The target was an AsnC family transcriptional regulator from Bacillales.

Target sequence: MGDQVEGIDELDLKILSYLQDDGRMTFKEIAARIGVAERTVRLRVANLKEDGVLSIVGVVSPIKVGLKTMAAIQIVAEQQKIQQCINELMELDEVRFVSLTTGEYQILSEVCVRSQEELGDFVEQKLNNVTGILRMNIILELKIFKNKFNFIRE

Starting nanobody, numbered sequentially along the chain: QVQLQESGGGLVQAGGSLRLSCAASGSIFNILSRGWYRQAPGKLRELVAAIRSSGKITYADSVKGRFTISRDNAKNTVYLQMNSLKAEDTAVYYCNAIRQEGNEFDFYWGQGTQVTVSS

Predicted starting complex, target first:
């Protein structure tokens, strides 16, 4: 009963489902499909964007724009510097993903660059300079078979 | 384990020169790169110069033509010759080493040496 996502109701989920598939779908069309007033959809979308639930962006294939080298990076960081390390990683354009993890490593990150040579330069010149990194393990991603951002399921 | 110790910092007048040294000790095999970084108060630490095991050298644009990195493998020491020093070069200078074994990279840092350039 109260175990739904807080602040997100069934109408919001329907709106999100349409925009997840087509971010350019008009509020008028969404409203017609759901059976509500266009003003209702407009208000709900504005709230979803303000609350950070929805972001409407173009999704670009890295490989097709020349970023052909992707790697996962597992990082051992100094305990007291983990948050600073994360913050600095988040500022690097080559870094697409940063998370705090359990286990031997404290941080999992992913990077996209143009080549293996550029990956090496990035490690030596930029990652080396990130505060708190003691050791890292770099895992080159040879092929990516699935990489979806569709989280709303019927 | 790699341990790094900087020396050679100090006070110098603008236009002057200093030579920094970074001696490495411990398990100094599989070193991919040795380098120098610097950090001025209130600023981010930045690369100054690096030399790979292959001999490839990289300089920051702000120091090209004024600074020279070199190494003495017999002494496990890397040097930074800093000429034509400017007030903007005032910073703590850190030496760095990167070890690579397969997919694993280990990063080592010295404690830093202060360089102060007076006008």
């Amino acid at each position: 009963m109260g175990d739904q996502v807080e602040g997100i109701d069934e109408l919001d989920l329907k709106i999100l489902s349409y925009l997840q598939d087509d971010g350019r779908m008009t509020f008028k069309e969404i409203a017609a499909r759901i059976g509500v007033a266009e003003r209702t959809v407009r208000l709900r979308v504005a709230n979803l964007k303000e609350d950070g639930v929805l972001s409407i962006v173009g999704v670009v294939s890295p490989i097709k724009v020349g970023l052909k080298t992707m790697a996962a990076i597992q990082i051992v960081a100094e305990q007291q510097k983990i948050q600073q390390c994360i913050n600095e990683l988040m500022e690097l354009d080559e870094v697409r993903f940063v998370s705090l993890t359990t286990g031997e490593y404290q941080i999992l990150s992913e990077v996209c660059v143009r080549s293996q040579e550029e990956l090496g330069d990035f490690v030596e010149q930029k990652l080396n300079n990130v505060t708190g990194i003691l050791r890292m393990n770099i895992i080159l991603e040879l092929k990516i078979f699935k990489n979806k951002f569709n989280f709303i399921r019927e | 384990q790699v341990q790094l110790q900087e020396s050679g910092g100090g006070l110098v007048q603008a236009g002057g020169s200093l030579r920094l040294s970074c001696a490495a000790s411990g398990s100094i095999f599989n070193i991919l790169s040795r380098g120098w970084y610097r950090q001025a108060p209130g600023k981010l630490r930045e690369l100054v110069a690096a030399i790979r095991s292959s001999g490839k050298i990289t300089y920051a644009d702000s120091v090209k033509g004024r600074f020279t990195i070199s190494r003495d493998n017999a002494k496990n020491t890397v040097y930074l010759q800093m000429n034509s020093l400017k007030a903007e070069d005032t910073a703590v200078y850190y030496c760095n080493a990167i070890r690579q074994e397969g997919n694993e990279f280990d990063f080592y840092w010295g404690q830093g040496t202060q360089v102060t350039v007076s006008s």

All structures and effects described here were predicted, and none rests on binding measurements.

## Mutant 1: Phe105 to Tyr

In the nanobody's CDR3, Phe105 lay against target Val123, Met136 and Ile138, with a backbone hydrogen bond to Met136. Replacing it with Tyr boosted predicted binding. The contacts were unchanged, so they did not explain the gain. This mutant became the template, the best design so far and the basis for further replacements.

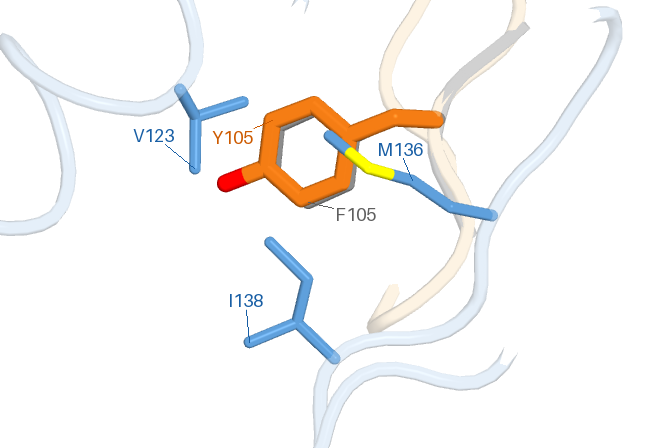
Phe105 to Tyr beside Val123, Met136 and Ile138, with the old side chain gray, the new one orange and target residues blue. The close-ups each come from a single predicted structure, whose polar contacts are dashed; a bond that most other predictions lack is treated as absent in the text.

## Mutant 2: Phe107 to Asp

Phe107, also in CDR3, touched target Leu127, Asn128, Ile133 and Met136 and formed a backbone hydrogen bond with Leu134. With Asp here, the nanobody was predicted to bind far worse than the template. No reliable bound arrangement emerged, probably because burying a carboxylate among mostly nonpolar groups is costly.

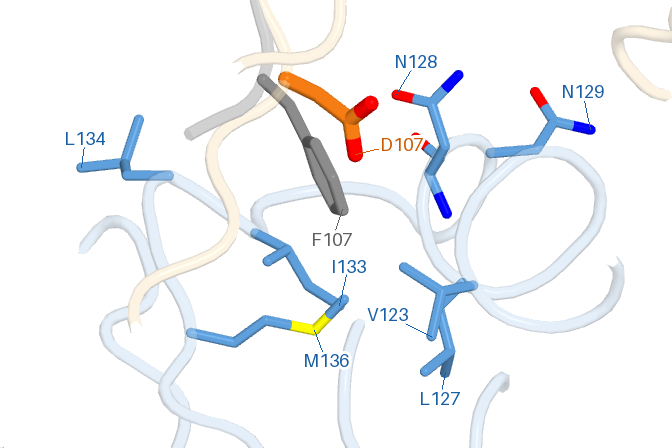
Phe107 to Asp, overlaid on the template's pose, near target Leu127, Asn128, Ile133 and Met136.

## Mutant 3: Tyr105 to Lys

The template's Tyr105 covered target Val123, Met136 and Ile138. The modelled grip of the Lys mutant loosened sharply, and its position on the target became uncertain. A flexible, charged chain was presumably a poor substitute for a ring on this hydrophobic patch.

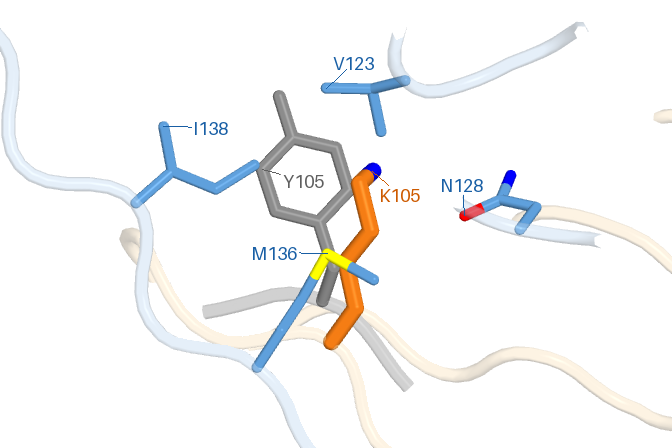
Tyr105 to Lys near target Val123, Met136 and Ile138.

## Mutant 4: Arg52 to Ser

Arg52 in CDR2 rested against target Glu124 and formed a salt bridge with it. The Ser mutant fell far short of the template in predicted binding and could not be placed with confidence. Short, neutral Ser likely could not supply the charge pairing this acidic helix favored.

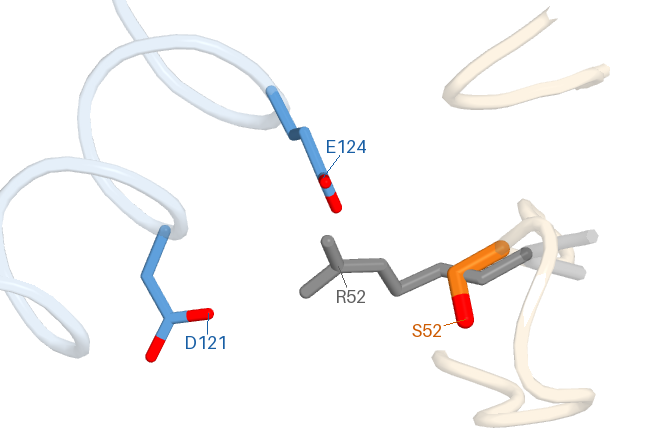
Arg52 to Ser near target Asp121 and Glu124.

## Mutant 5: Asp106 to Lys

Asp106 in CDR3 lay against target Arg135. Swapping Lys into the template impaired predicted binding. Lys still touched Arg135, while the nanobody's Glu104 left target Asn137 and gained a salt bridge to Arg135. That pairing apparently did not compensate for putting one positive charge beside another.

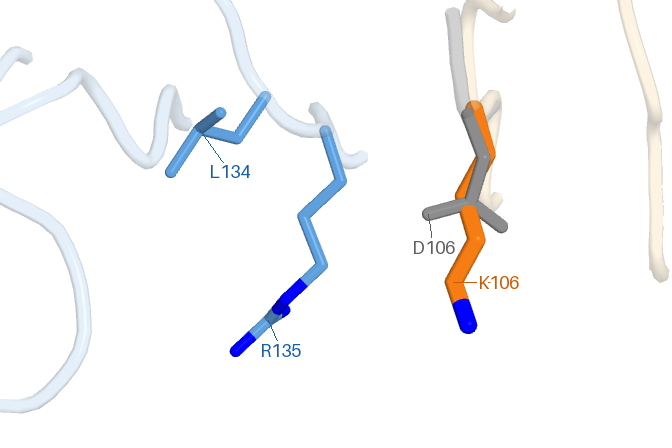
Asp106 to Lys beside target Leu134 and Arg135.

## Mutant 6: Phe107 to Leu

The ring of Phe107 sat among target Leu127, Asn128, Ile133 and Met136. With Leu in its place, the nanobody was expected to bind better. Leu gave up Leu127 but kept the other contacts, including the backbone bond to Leu134, and framework Arg45 gained a hydrogen bond to the backbone of target Asn129. A smaller hydrophobic side chain may have let the nanobody settle more closely. This mutant became the template.

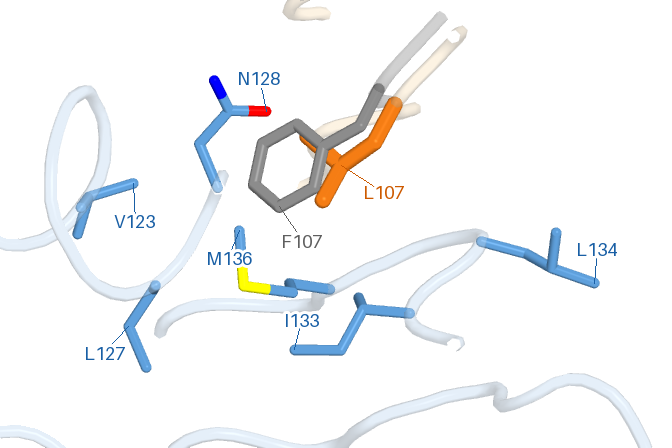
Phe107 to Leu among target Leu127, Asn128, Ile133 and Met136.

## Mutant 7: Tyr105 to Arg

Tyr105 bridged Val123 on the target's helix and Met136 and Ile138 on its strand. With Arg, the predicted grip loosened greatly. The strand contacts survived, but Val123 was lost. Elsewhere, the nanobody's Leu32 left target Glu124, its Arg45 lost hydrogen bonding to target Asn129, and its Glu104 approached the target's own, like-charged Glu104. As with Lys, charge seemed ill suited to this patch.

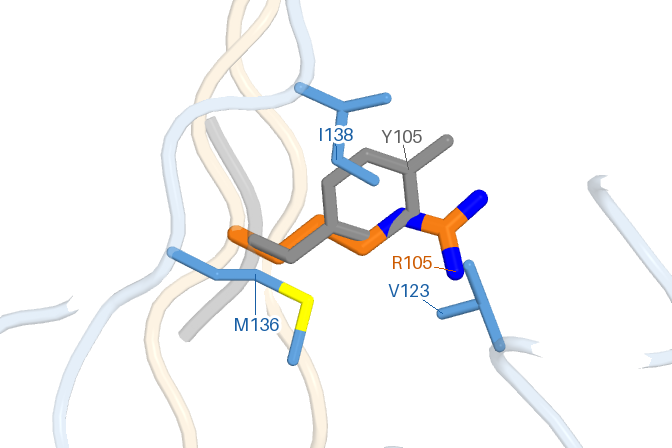
Tyr105 to Arg near target Val123, Met136 and Ile138.

## Mutant 8: Asn103 to Trp

Asn103 in CDR3 touched target Ile138, and their backbones were hydrogen bonded. The Trp mutant underperformed the template in predicted binding. Trp kept both interactions and reached target Leu140, but framework Arg45 and Leu47 stopped packing against target Asn129 and Gln125, respectively. The bulky ring may have shifted the nanobody at the framework's expense.

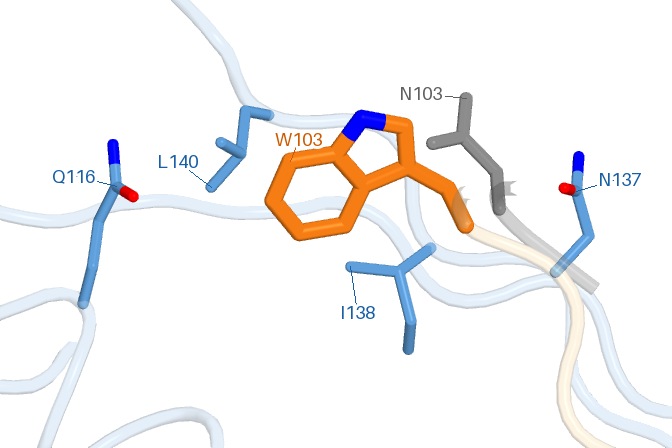
Asn103 to Trp near target Asn137, Ile138 and Leu140.

## Mutant 9: Lys56 to Ala

Lys56 in CDR2 only grazed target Glu117. Introducing Ala left predicted binding about the same. Ala made no consistent contact, suggesting that Lys had contributed little here. The template kept Lys.

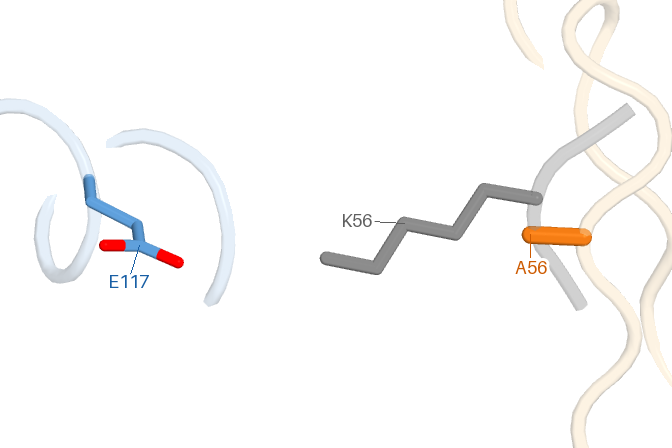
Lys56 to Ala near target Glu117.

## Mutant 10: Thr58 to Ile

Thr58 in CDR2 made only marginal contact with target Gln125. With Ile, the nanobody was predicted to bind worse. Ile settled against Gln125, but framework Leu47 lost that same partner, so the new contact seemingly displaced a more useful one.

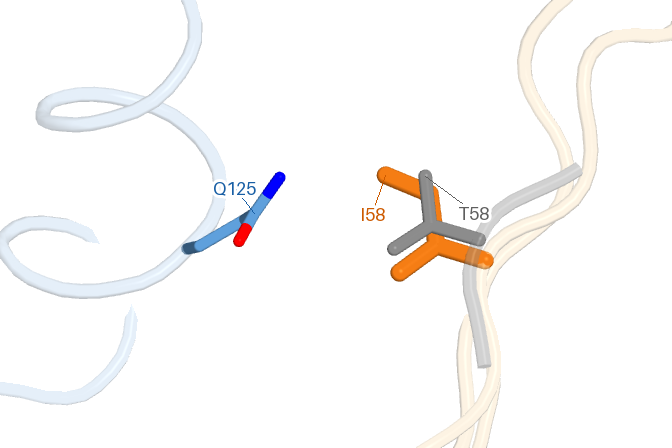
Thr58 to Ile beside target Gln125.

## Mutant 11: Ile98 to Val

Ile98 in CDR3 pressed against target Glu124 and Asn128. The computed grip of the Val mutant loosened substantially. Val only brushed Asn128, and the nanobody's Tyr37 and Asn96 lost their hydrogen bonds to that residue. Its Leu32 also left target Glu124, and the two Glu104 residues drew close. Although only one carbon larger, Ile probably supported the surrounding polar network.

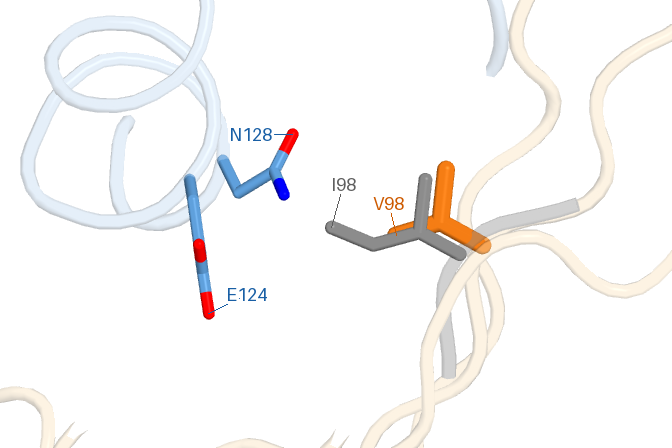
Ile98 to Val near target Glu124 and Asn128.

## Mutant 12: Leu107 to Tyr

Leu107 nestled against target Asn128, Ile133 and Met136. The Tyr mutant trailed the template badly in predicted binding, with no dependable placement. Since Phe had been accommodated, the added hydroxyl was the likely problem, lacking either room or a hydrogen-bonding partner.

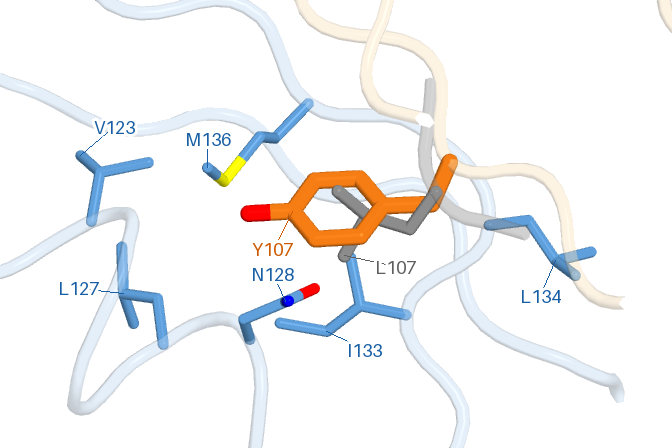
Leu107 to Tyr among target Leu127, Asn128, Ile133 and Met136.

## Mutant 13: Leu107 to Pro

Besides its side-chain packing, Leu107 made a backbone hydrogen bond with target Leu134. Putting Pro into the template impaired predicted binding. Only the Ile133 contact remained, and the backbone bond disappeared, consistent with proline's lack of an amide hydrogen. New salt bridges from the nanobody's Lys56 to target Glu117 and Asp121 apparently could not cover the loss.

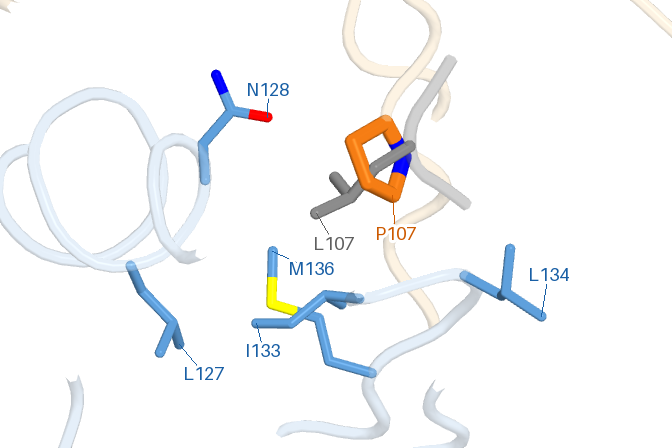
Leu107 to Pro near target Ile133, Leu134 and Met136.

## Mutant 14: Tyr105 to Ile

Tyr105 spread its ring across target Val123, Met136 and Ile138. With Ile, the nanobody was expected to bind worse. Ile retained the strand contacts but missed Val123, and framework Leu47 lost target Gln125. The penalty was milder than for Lys or Arg, suggesting that hydrophobicity helped but a broad ring fitted better.

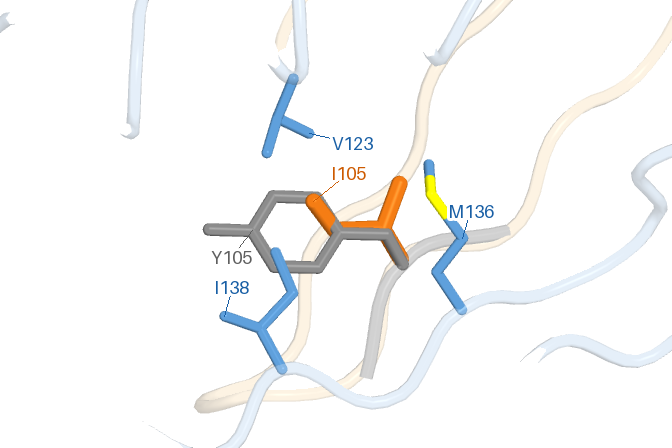
Tyr105 to Ile near target Val123, Met136 and Ile138.

## Mutant 15: Asn103 to Met

Asn103 paired with target Ile138 through its backbone and also packed against it. The Met mutant's modelled grip loosened greatly. Met preserved these interactions and added target Ile139. The nanobody's Lys56 gained a salt bridge to target Glu117, while its Glu104 lost target Asn137. These changes did not explain so large a drop, although, as with Trp, extra nonpolar contact brought no benefit.

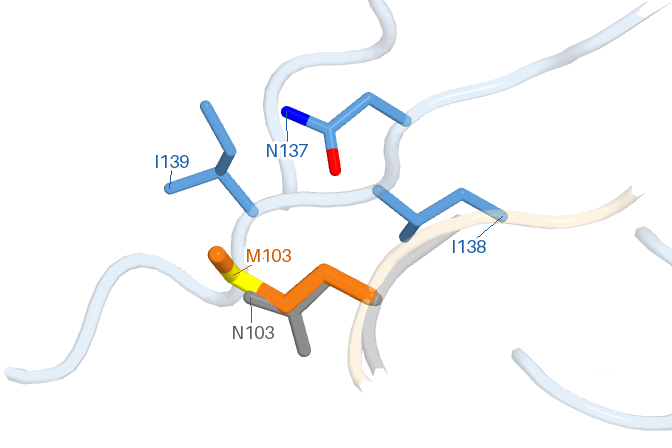
Asn103 to Met beside target Asn137, Ile138 and Ile139.

## Mutant 16: Leu32 to Trp

Leu32 in CDR1 touched only target Glu124. The Trp mutant outperformed the template in predicted binding. Its ring covered Gly120, Val123 and Glu124, probably using the space that glycine leaves on a helix surface. The nanobody's Ser33 and Ala50 also came against Glu124, with Ser33 adding a hydrogen bond. This mutant became the template.

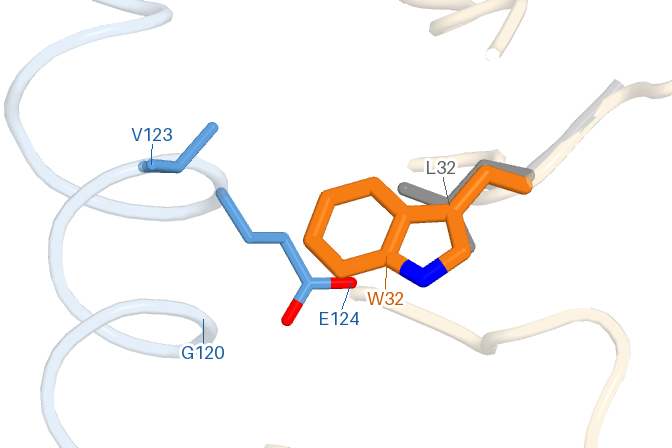
Leu32 to Trp against target Gly120, Val123 and Glu124.

## Mutant 17: Tyr105 to Phe

Tyr105 still contacted target Val123, Met136 and Ile138, now in a template carrying Trp32 and Leu107. Restoring Phe did not appreciably alter predicted binding. Phe lost Val123 but kept the strand contacts. The earlier advantage of Tyr may therefore have depended on its surroundings, with the ring mattering more than the hydroxyl. The template kept Tyr.

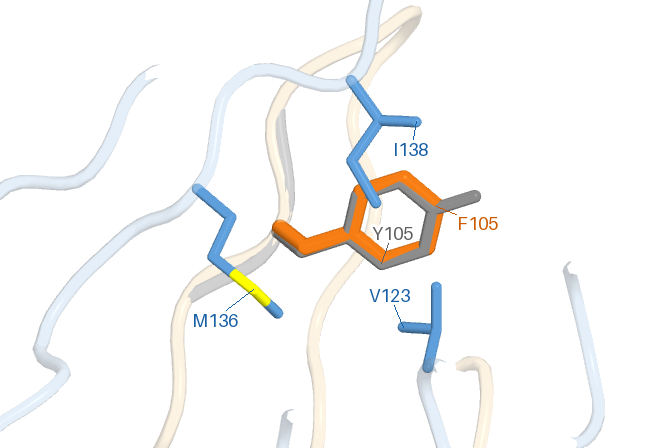
Tyr105 to Phe near target Val123, Met136 and Ile138.

## What the predictions favored

The best design was mutant 16, combining Leu32 to Trp, Phe105 to Tyr and Phe107 to Leu. It had a confidently modelled interface and was predicted to bind far better than the starting nanobody.

Final sequence: QVQLQESGGGLVQAGGSLRLSCAASGSIFNIWSRGWYRQAPGKLRELVAAIRSSGKITYADSVKGRFTISRDNAKNTVYLQMNSLKAEDTAVYYCNAIRQEGNEYDLYWGQGTQVTVSS

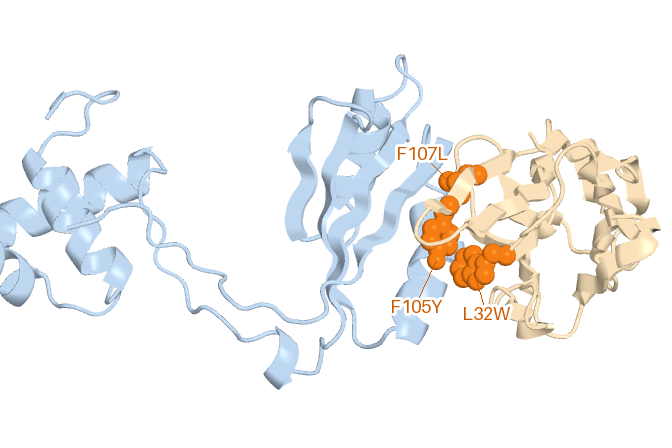
The final complex, with the target pale blue, the nanobody pale orange and side chains differing from the start as orange spheres.

Along the target's strand, the predictions favored backbone pairing of nanobody positions 103, 105 and 107 with Ile138, Met136 and Leu134. Position 105 did best with an aromatic ring, 107 with compact, hydrophobic Leu, 103 with small, polar Asn, and 106 with Asp beside target Arg135.

On the helical face, they favored Trp32 over target Gly120 and Val123, Arg52 paired with target Asp121 and Glu124, and Ile98 against target Glu124 and Asn128. The nanobody's Tyr37, Arg45, Leu47 and Asn96 were never replaced, but lost contacts with target Gln125, Asn128 or Asn129 repeatedly accompanied weaker predicted binding. Lys56 appeared dispensable where tested.

The predictions argued against positive charge at 105 or 106, against Asp, Tyr or Pro at 107, against shortening 52 or 98, and against larger hydrophobic residues at 58 or 103, whose new contacts came with losses elsewhere.